The target was a SPOR domain-containing protein from Cyanophyceae, possibly just one domain of the full protein. The site was a patch of beta strands and adjoining loops, where aromatic and aliphatic side chains lay among several basic ones.

Target sequence: MVGNLNLDPSLTTQFSILKKGSFKSCHIYLPGLPKPVGAIAYGGRYYSCVRFYTDFDSAQRGAQRLIERGNPILLTQVPKGLILWVFEPDARVA

The starting design was a helical minibinder of 83 residues: MFFEFDEEKLLELLIYMKKKPDEAYKIFKKINFISFLPLIKKSKKIIKALIEFLEDNSDRFFDEDDNKFLNFYVYLLSLLDNQ

Folding the sequences together gives this model.
């Protein structure tokens, strides 16, 4: 935790980028889909992968669009990009 | 006639596909990688080569609406995390 309050409102909308090992990979079933999809489990929630981005600015815009629509999201970092994940409230573990 | 893929042949295919990205996309889409999962799961060399190939061609593979290849990619990442 920083010792000082965030003075820039844009910093309070920044997205957490999860480190390897802080989430678990899994598969989930979603309503209306016959096959399971790739997902991560984090904080007692399941998130499905939405998109891969090759740069942070594009990932930040994609994440921000989903947040503005009320969707909780996560970003994870991989060697050549970022993966955007979206909360799936109706997920069932495969 | 018997068609057998081993680690070396699959790696050679991936090297070829890396040099020919337009052909690679068509070849990759035709291959049923489910049939190669037993070989893929046992070879870190193949897993790493597939991950690198998909990342390098992400503009072709990860723009699809059904996320088929993105889901395959995240599965491959999870296989490396078991080490």
């Amino acid at each position: 935790m920083v010792g000082n309050l965030n003075l820039d409102p844009s910093l309070t909308t920044q997205f957490s980028i999860l480190k390897k090992g802080s989430f678990k990979s899994c598969h989930i079933y979603l309503p209306g889909l016959p096959k399971p999809v790739g997902a991560i489990a984090y904080g007692g929630r399941y998130y499905s992968c939405v998109r891969f981005y090759t740069d942070f600015d594009s990932a930040q815009r994609g994440a921000q669009r989903l947040i503005e629509r009320g969707n909780p999201i996560l970003l994870t970092q991989v060697p050549k990009g970022l993966i955007l994940w979206v909360f799936e409230p109706d997920a069932r573990v495969a | 006639m018997f068609f057998e893929f081993d680690e070396e042949k699959l790696l050679e295919l991936l090297i070829y596909m890396k040099k020919k990205p337009d052909e690679a996309y068509k070849i990759f889409k035709k291959i049923n990688f489910i049939s190669f999962l037993p070989l893929i799961k046992k070879s870190k060399k193949i897993i790493k080569a597939l991950i690198e190939f998909l990342e390098d061609n992400s503009d072709r593979f990860f723009d699809e609406d059904d996320n088929k290849f993105l889901n395959f990619y995240v599965y491959l990442l999870s296989l490396l995390d078991n080490q």

Every structure and every verdict on binding here came from computation, and none was measured.

The binder initially met the target with helices 4 and 5 and the loop between them. Its Ser58, Phe62 and Tyr73 gathered around target Phe52, while its Leu70 lay against target Cys49 and Arg51, Val74 against Trp85, and Tyr75 against His27. Binder Asp56, Asp63 and Asp81 formed salt bridges with target Lys80, Arg51 and Lys20, respectively. Each candidate was built from, and compared with, the best design up to that point, which I'll call the working design.

F62V and V74W, when placed in the starting design, shifted predicted binding very unfavorably. Binder Phe62 had rested on target Phe52 and binder Val74 on target Trp85, but the candidate could not be docked reliably. Valine may have been too short at the first position, or tryptophan too bulky at the second. Neither was kept.

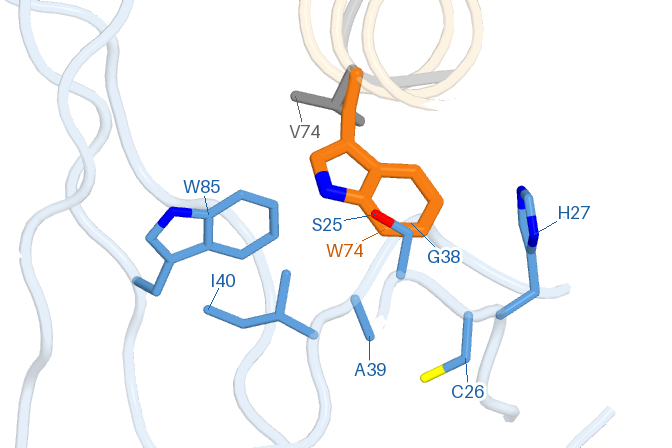
V74W near target His27, Gly38 and Trp85, with the old side chain in gray, the new one in orange and target residues in blue. Here and below, any dashes link polar atoms that lie close in one sampled model; the text goes by what most predictions agree on, which may be fewer bonds.

Adding I31A and N67G to the binder made essentially no difference to expected binding. Binder position 31, in a loop, had no lasting contact either way, and glycine removed the hydrogen bond from binder Asn67 to the backbone of target Val50. The pose shifted, and among other changes binder Glu55 gained a salt bridge to target Lys20 while binder Asp56 lost its bridge to Lys80. Gains and losses may have cancelled. The starting design stayed.

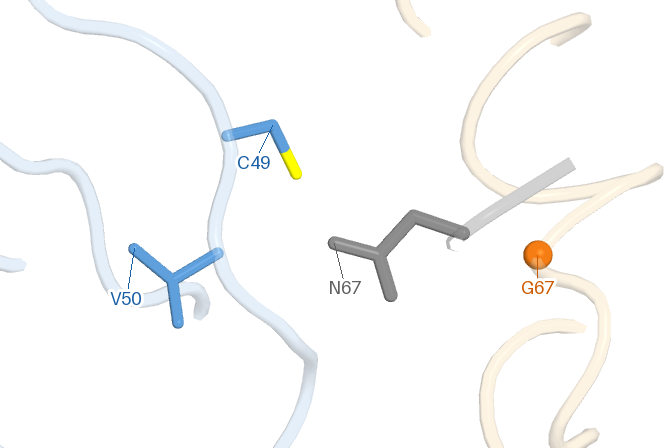
N67G beside target Cys49 and Val50.

Honestly, the F62L and L79Y mutant looked like a large improvement in the predictions. Binder Leu62, on helix 4, kept the contact with target Phe52 and also reached Thr54. On helix 5, where Leu79 had made no consistent contact, Tyr79 lay against target His27. The binder resettled, bringing its Leu70 onto target Phe52, Glu55 onto Pro79 and Ser58 onto Lys80, at the expense of contacts including its Asp56 salt bridge. Leucine may have fitted better than a rigid ring while tyrosine extended the interface, but their contributions were not separated. This became the working design.

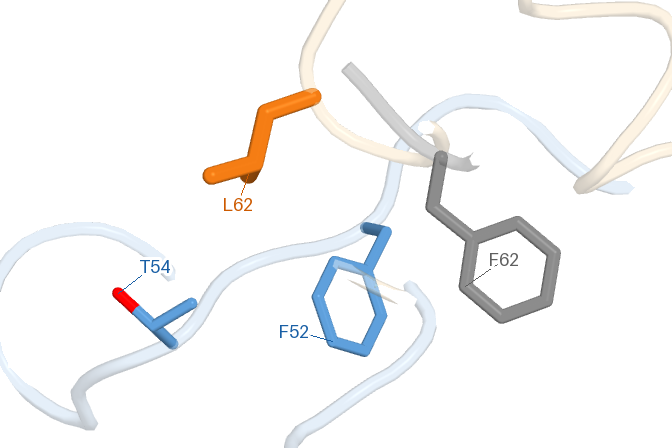
F62L with target Phe52 and Thr54.

With L62I and L77E in place, the modelled binder fell far short of the working design. Binder Ile62 still met target Phe52 and Thr54. Binder Leu77 had only grazed target Ser25, whereas Glu77 formed a salt bridge with Lys20, and further contacts appeared elsewhere. Those contacts did not explain the loss, although a beta-branched residue such as isoleucine generally suits a helix less well than leucine.

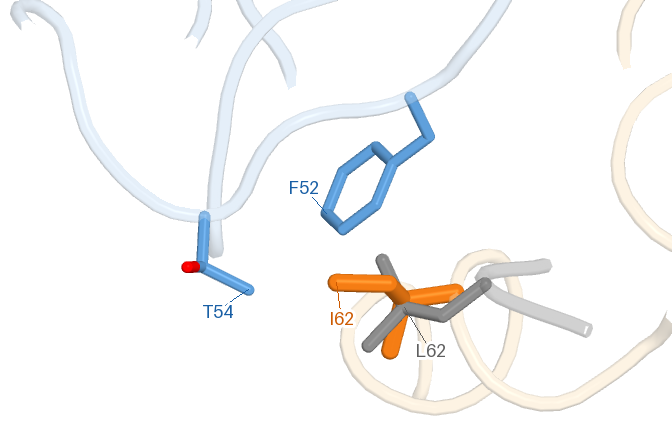
L62I next to target Phe52 and Thr54.

The L62I and Y75M candidate was built from the same working design and was predicted to be much the weaker binder, with no dependable pose. Binder Tyr75 had covered target His27, Pro36 and Val37, and its backbone had hydrogen-bonded to His27. Methionine may have been a poor substitute for that broad ring, but L62I was a suspect too, having also featured in the previous candidate.

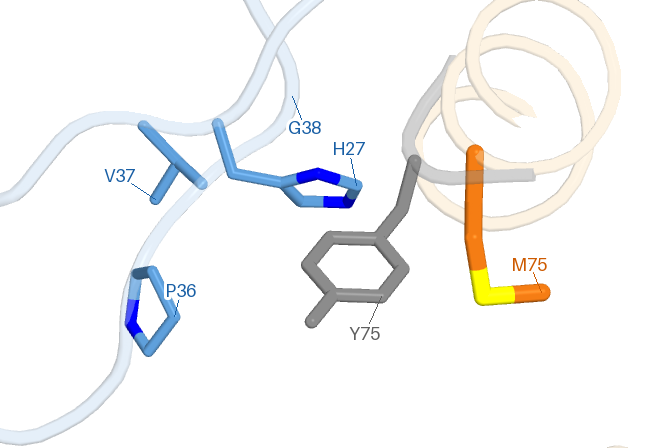
Y75M among target His27, Pro36, Val37 and Gly38.

For E55A with Y75I, the computed verdict was a major setback. Binder Glu55 had leaned on target Pro79, and binder Tyr75 had spanned the patch around target His27. The model could not place the candidate with confidence. Alanine has little reach and isoleucine has no flat aromatic face, so packing could have suffered at either site.

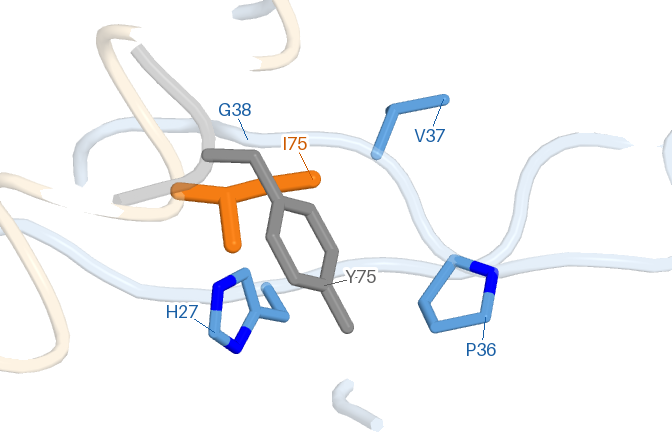
Y75I with target His27, Pro36, Val37 and Gly38.

Putting F61I and L70W into the working design moved predicted binding sharply downward. Binder Phe61 and Leu70 had approached target Phe52 from separate helices, with Leu70 also touching target Cys49 and Arg51. No trustworthy pose emerged. My reading is that tryptophan may have crowded the strand, although losing the ring at binder position 61 could also have mattered.

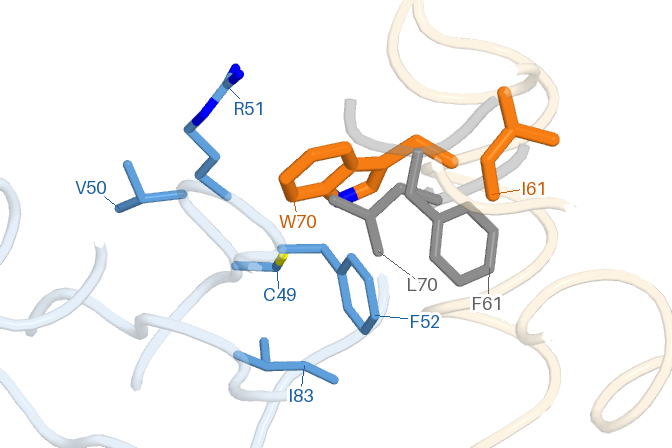
L70W and F61I around target Cys49, Arg51 and Phe52.

Adding Y75R and L77Q was expected to make binding far weaker. Binder Arg75 still lay on target His27 but lacked the backbone hydrogen bond and the contacts with Pro36 and Val37. Binder Gln77 merely brushed target Lys20, much as leucine had brushed Ser25. Binder Tyr79 also left target His27, and binder Ser58 left Lys80. A flexible, charged side chain probably covered this partly nonpolar patch less well than tyrosine.

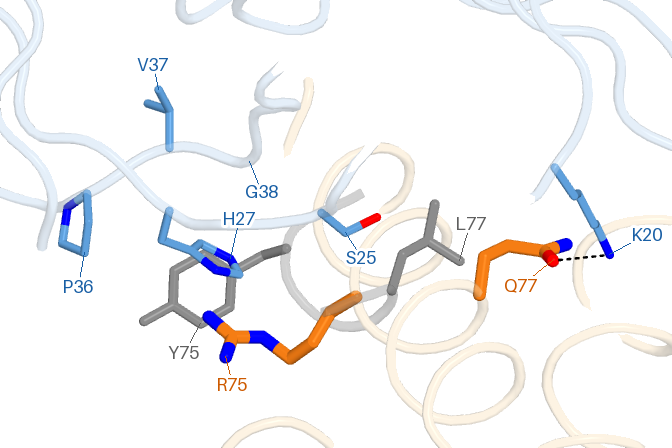
Y75R and L77Q with target Lys20, Ser25, His27, Pro36 and Val37.

The S58D and V74L mutant looked like a big step backward in the model, which found no convincing placement for it. Binder Ser58 had touched target Lys80, and binder Val74 had nestled among target Gly38, Cys49 and Trp85. An acid near that lysine was not enough to carry the pair. Both larger residues tried at binder position 74 had now accompanied a lost pose, suggesting limited room, though neither was tested alone.

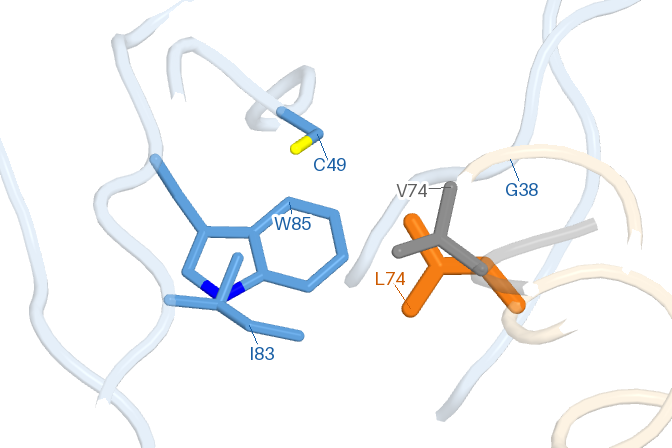
V74L among target Gly38, Cys49, Ile83 and Trp85.

With E55Y and L77F in place, the binder was predicted to underperform the working design badly. Binder Glu55 had sat against target Pro79, while binder Leu77 had hardly reached target Ser25. Aromatic rings offer more surface to bury only if there is room for them, and here the pose became too uncertain to show which mutation was at fault.

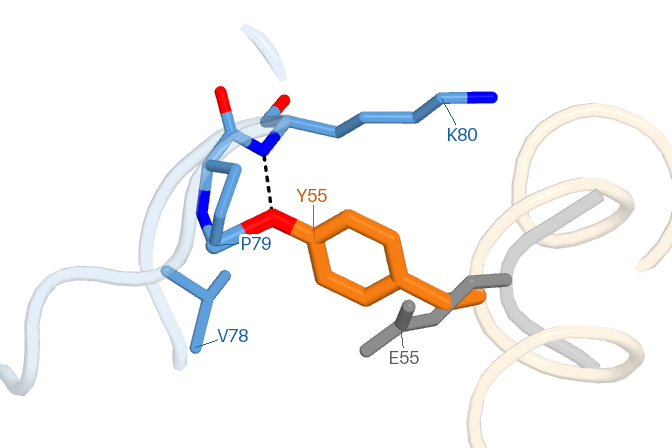
E55Y beside target Val78, Pro79 and Lys80.

Another candidate carried E55K and L77P, and it was computed to be a far weaker binder. It had no reliable pose in which to follow the old contacts with target Pro79 and Ser25. Proline lacks the backbone NH that a helix needs and may have distorted helix 5, while lysine would have put positive charge near target Lys80.

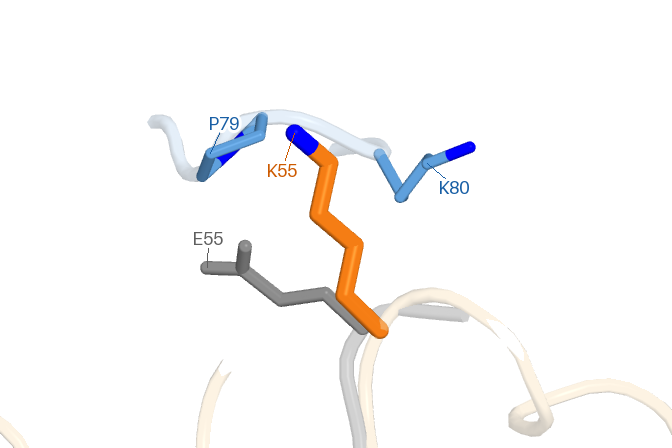
E55K near target Pro79 and Lys80.

Y73M with N82Y amounted to a severe predicted setback, again without a credible pose. Binder Tyr73 had covered target Val78 and Ile83, whereas binder Asn82 had no regular partner. Removing a ring from that hydrophobic patch seemed the likelier cause, though the new tyrosine could not be cleared.

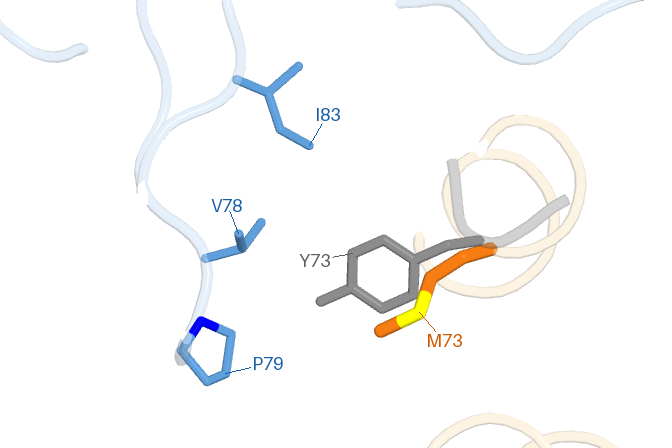
Y73M with target Val78, Pro79 and Ile83.

L14I and N71Q, once placed in the working design, shifted predicted binding favorably. Binder position 14, on helix 1, stayed out of the interface. Binder Asn71 had by now lost its original hydrogen bond to the backbone of target Gly38, and the longer Gln71 just reached Cys49. The backbone of binder Glu55 also gained a hydrogen bond to target Lys80. These small changes hinted at better seating without fully explaining the gain. Both mutations were carried forward.

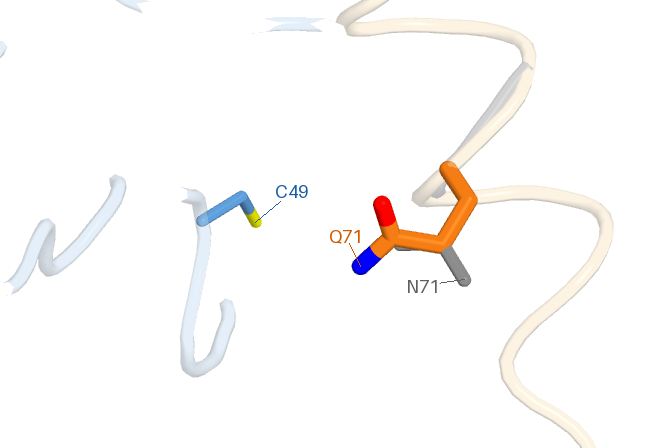
N71Q beside target Cys49.

Adding E55Q and S78Y to this new working design made modelled binding much weaker. Binder Ser78 had fitted against target Ser25 and Cys26 and hydrogen-bonded to His27. Tyrosine touched Ser25 and His27 but gave up the bond and the Cys26 contact. Binder Gln55 lay against target Pro79 and Lys80 without the backbone hydrogen bond. Despite new polar contacts elsewhere, binder Ser58, Phe61 and Leu62 came off target Lys80, Phe52 and Thr54, respectively, so the bulky ring may have disturbed packing well beyond its own position.

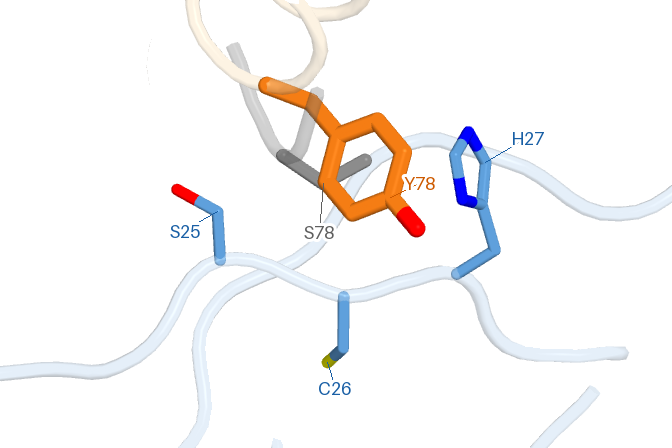
S78Y with target Ser25, Cys26 and His27.

The I34Y and D81E mutant looked like an improvement in predicted binding. Binder position 34, on helix 3, made no sustained contact before or after. Binder Asp81 had only skimmed target Ser25, but Glu81 settled against it and hydrogen-bonded to both its side chain and its backbone. The extra methylene plausibly gave the carboxylate the reach it needed, although an indirect effect of I34Y remained possible. Both joined the working design.

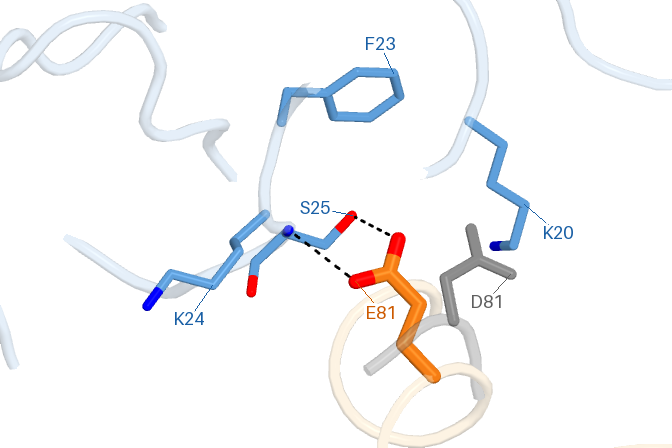
D81E near target Lys20, Phe23, Lys24 and Ser25.

With E55D and D63K in place, the binder trailed the working design by a wide computed margin. The shorter binder Asp55 kept target Pro79 but lost the backbone hydrogen bond to Lys80. In the binder's loop, Asp63 no longer had a stable partner, and its replacement, Lys63, reached target Phe52 and Thr54. Binder Asn67 gained a hydrogen bond to target Val50, but binder Phe61 came off Phe52. The lysine may have displaced more useful aromatic packing.

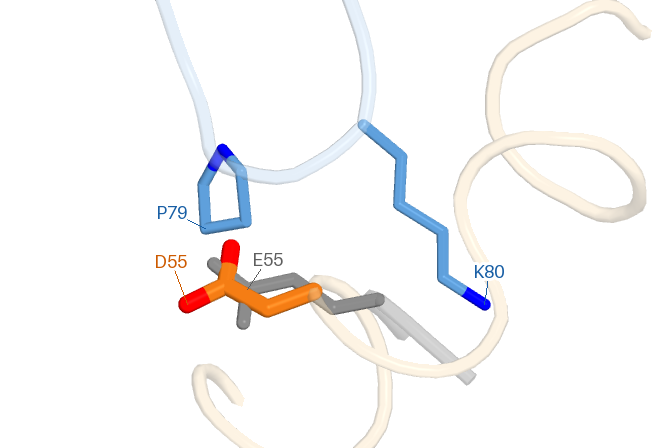
E55D beside target Pro79 and Lys80.

The S58G and L76A candidate came out of the prediction as much the weaker binder, with no well-defined pose. Binder Ser58 had touched target Phe52 and Lys80, while binder Leu76 had no persistent target contact. Glycine could have loosened helix 4, and trimming the leucine could have weakened the binder's own fold.

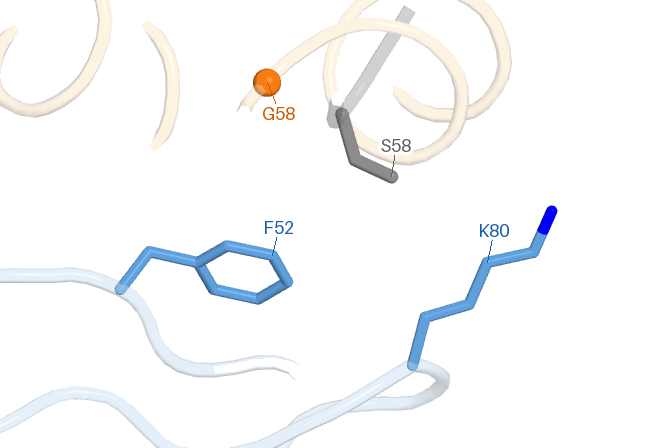
S58G with target Phe52 and Lys80.

For F61W with L70E, the predicted result was a setback. Binder Trp61 kept the contact with target Phe52. Binder Glu70 stayed against target Arg51 and Phe52, adding a salt bridge to the former and a hydrogen bond to the latter's backbone, but it lost leucine's contact with Cys49. Other polar contacts formed, while binder Ser58 left target Lys80 and binder Glu81 lost its bond to the Ser25 backbone. The gains may not have repaid the cost of stripping water from a carboxylate, and the pair was dropped.

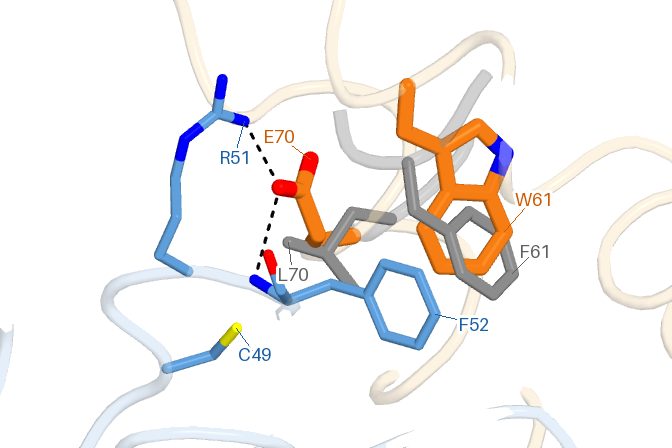
L70E and F61W around target Cys49, Arg51 and Phe52.

The best design overall carried L14I, I34Y, F62L, N71Q, L79Y and D81E. It was predicted to bind far better than the start, with a confidently modelled interface.

Final sequence: MFFEFDEEKLLELIIYMKKKPDEAYKIFKKINFYSFLPLIKKSKKIIKALIEFLEDNSDRFLDEDDNKFLQFYVYLLSYLENQ

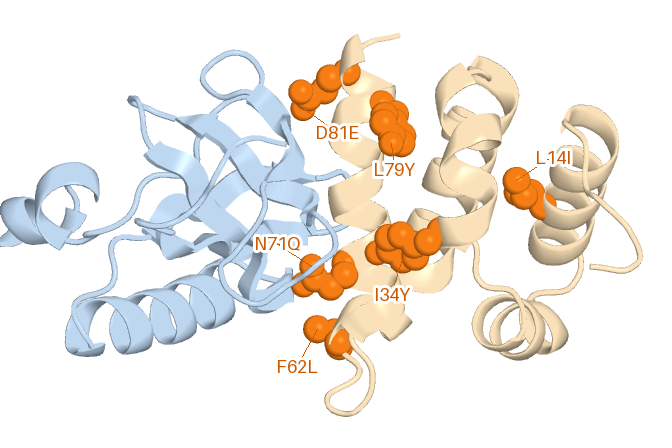
The final complex, with the target in pale blue, the binder in pale orange and side chains that differ from the start as orange spheres.

For this target, the predictions favored closely fitted hydrophobic packing with polar contacts at its edges. Target Phe52 and its neighbors were best served by binder Phe61, Leu62 and Leu70, and the spot beside target Trp85 by the compact binder Val74. Tyrosines suited binder position 73, over target Val78 and Ile83, and positions 75 and 79, around target His27. At the edges, the favored binder residues were Glu55 and a small Ser58 near target Lys80, and a small Ser78 and a long-reaching Glu81 at target Ser25.

The predictions disfavored candidates with extra bulk at binder positions 70, 74 or 78, beta-branching at 62, loss of the rings at 61, 73 or 75, or replacements for Glu55, Ser58 or Leu77, including helix-weakening glycine and proline. Because the mutations came in pairs, each single-position preference remained an inference. New salt bridges were a poor guide, appearing in several candidates whose predicted binding fell.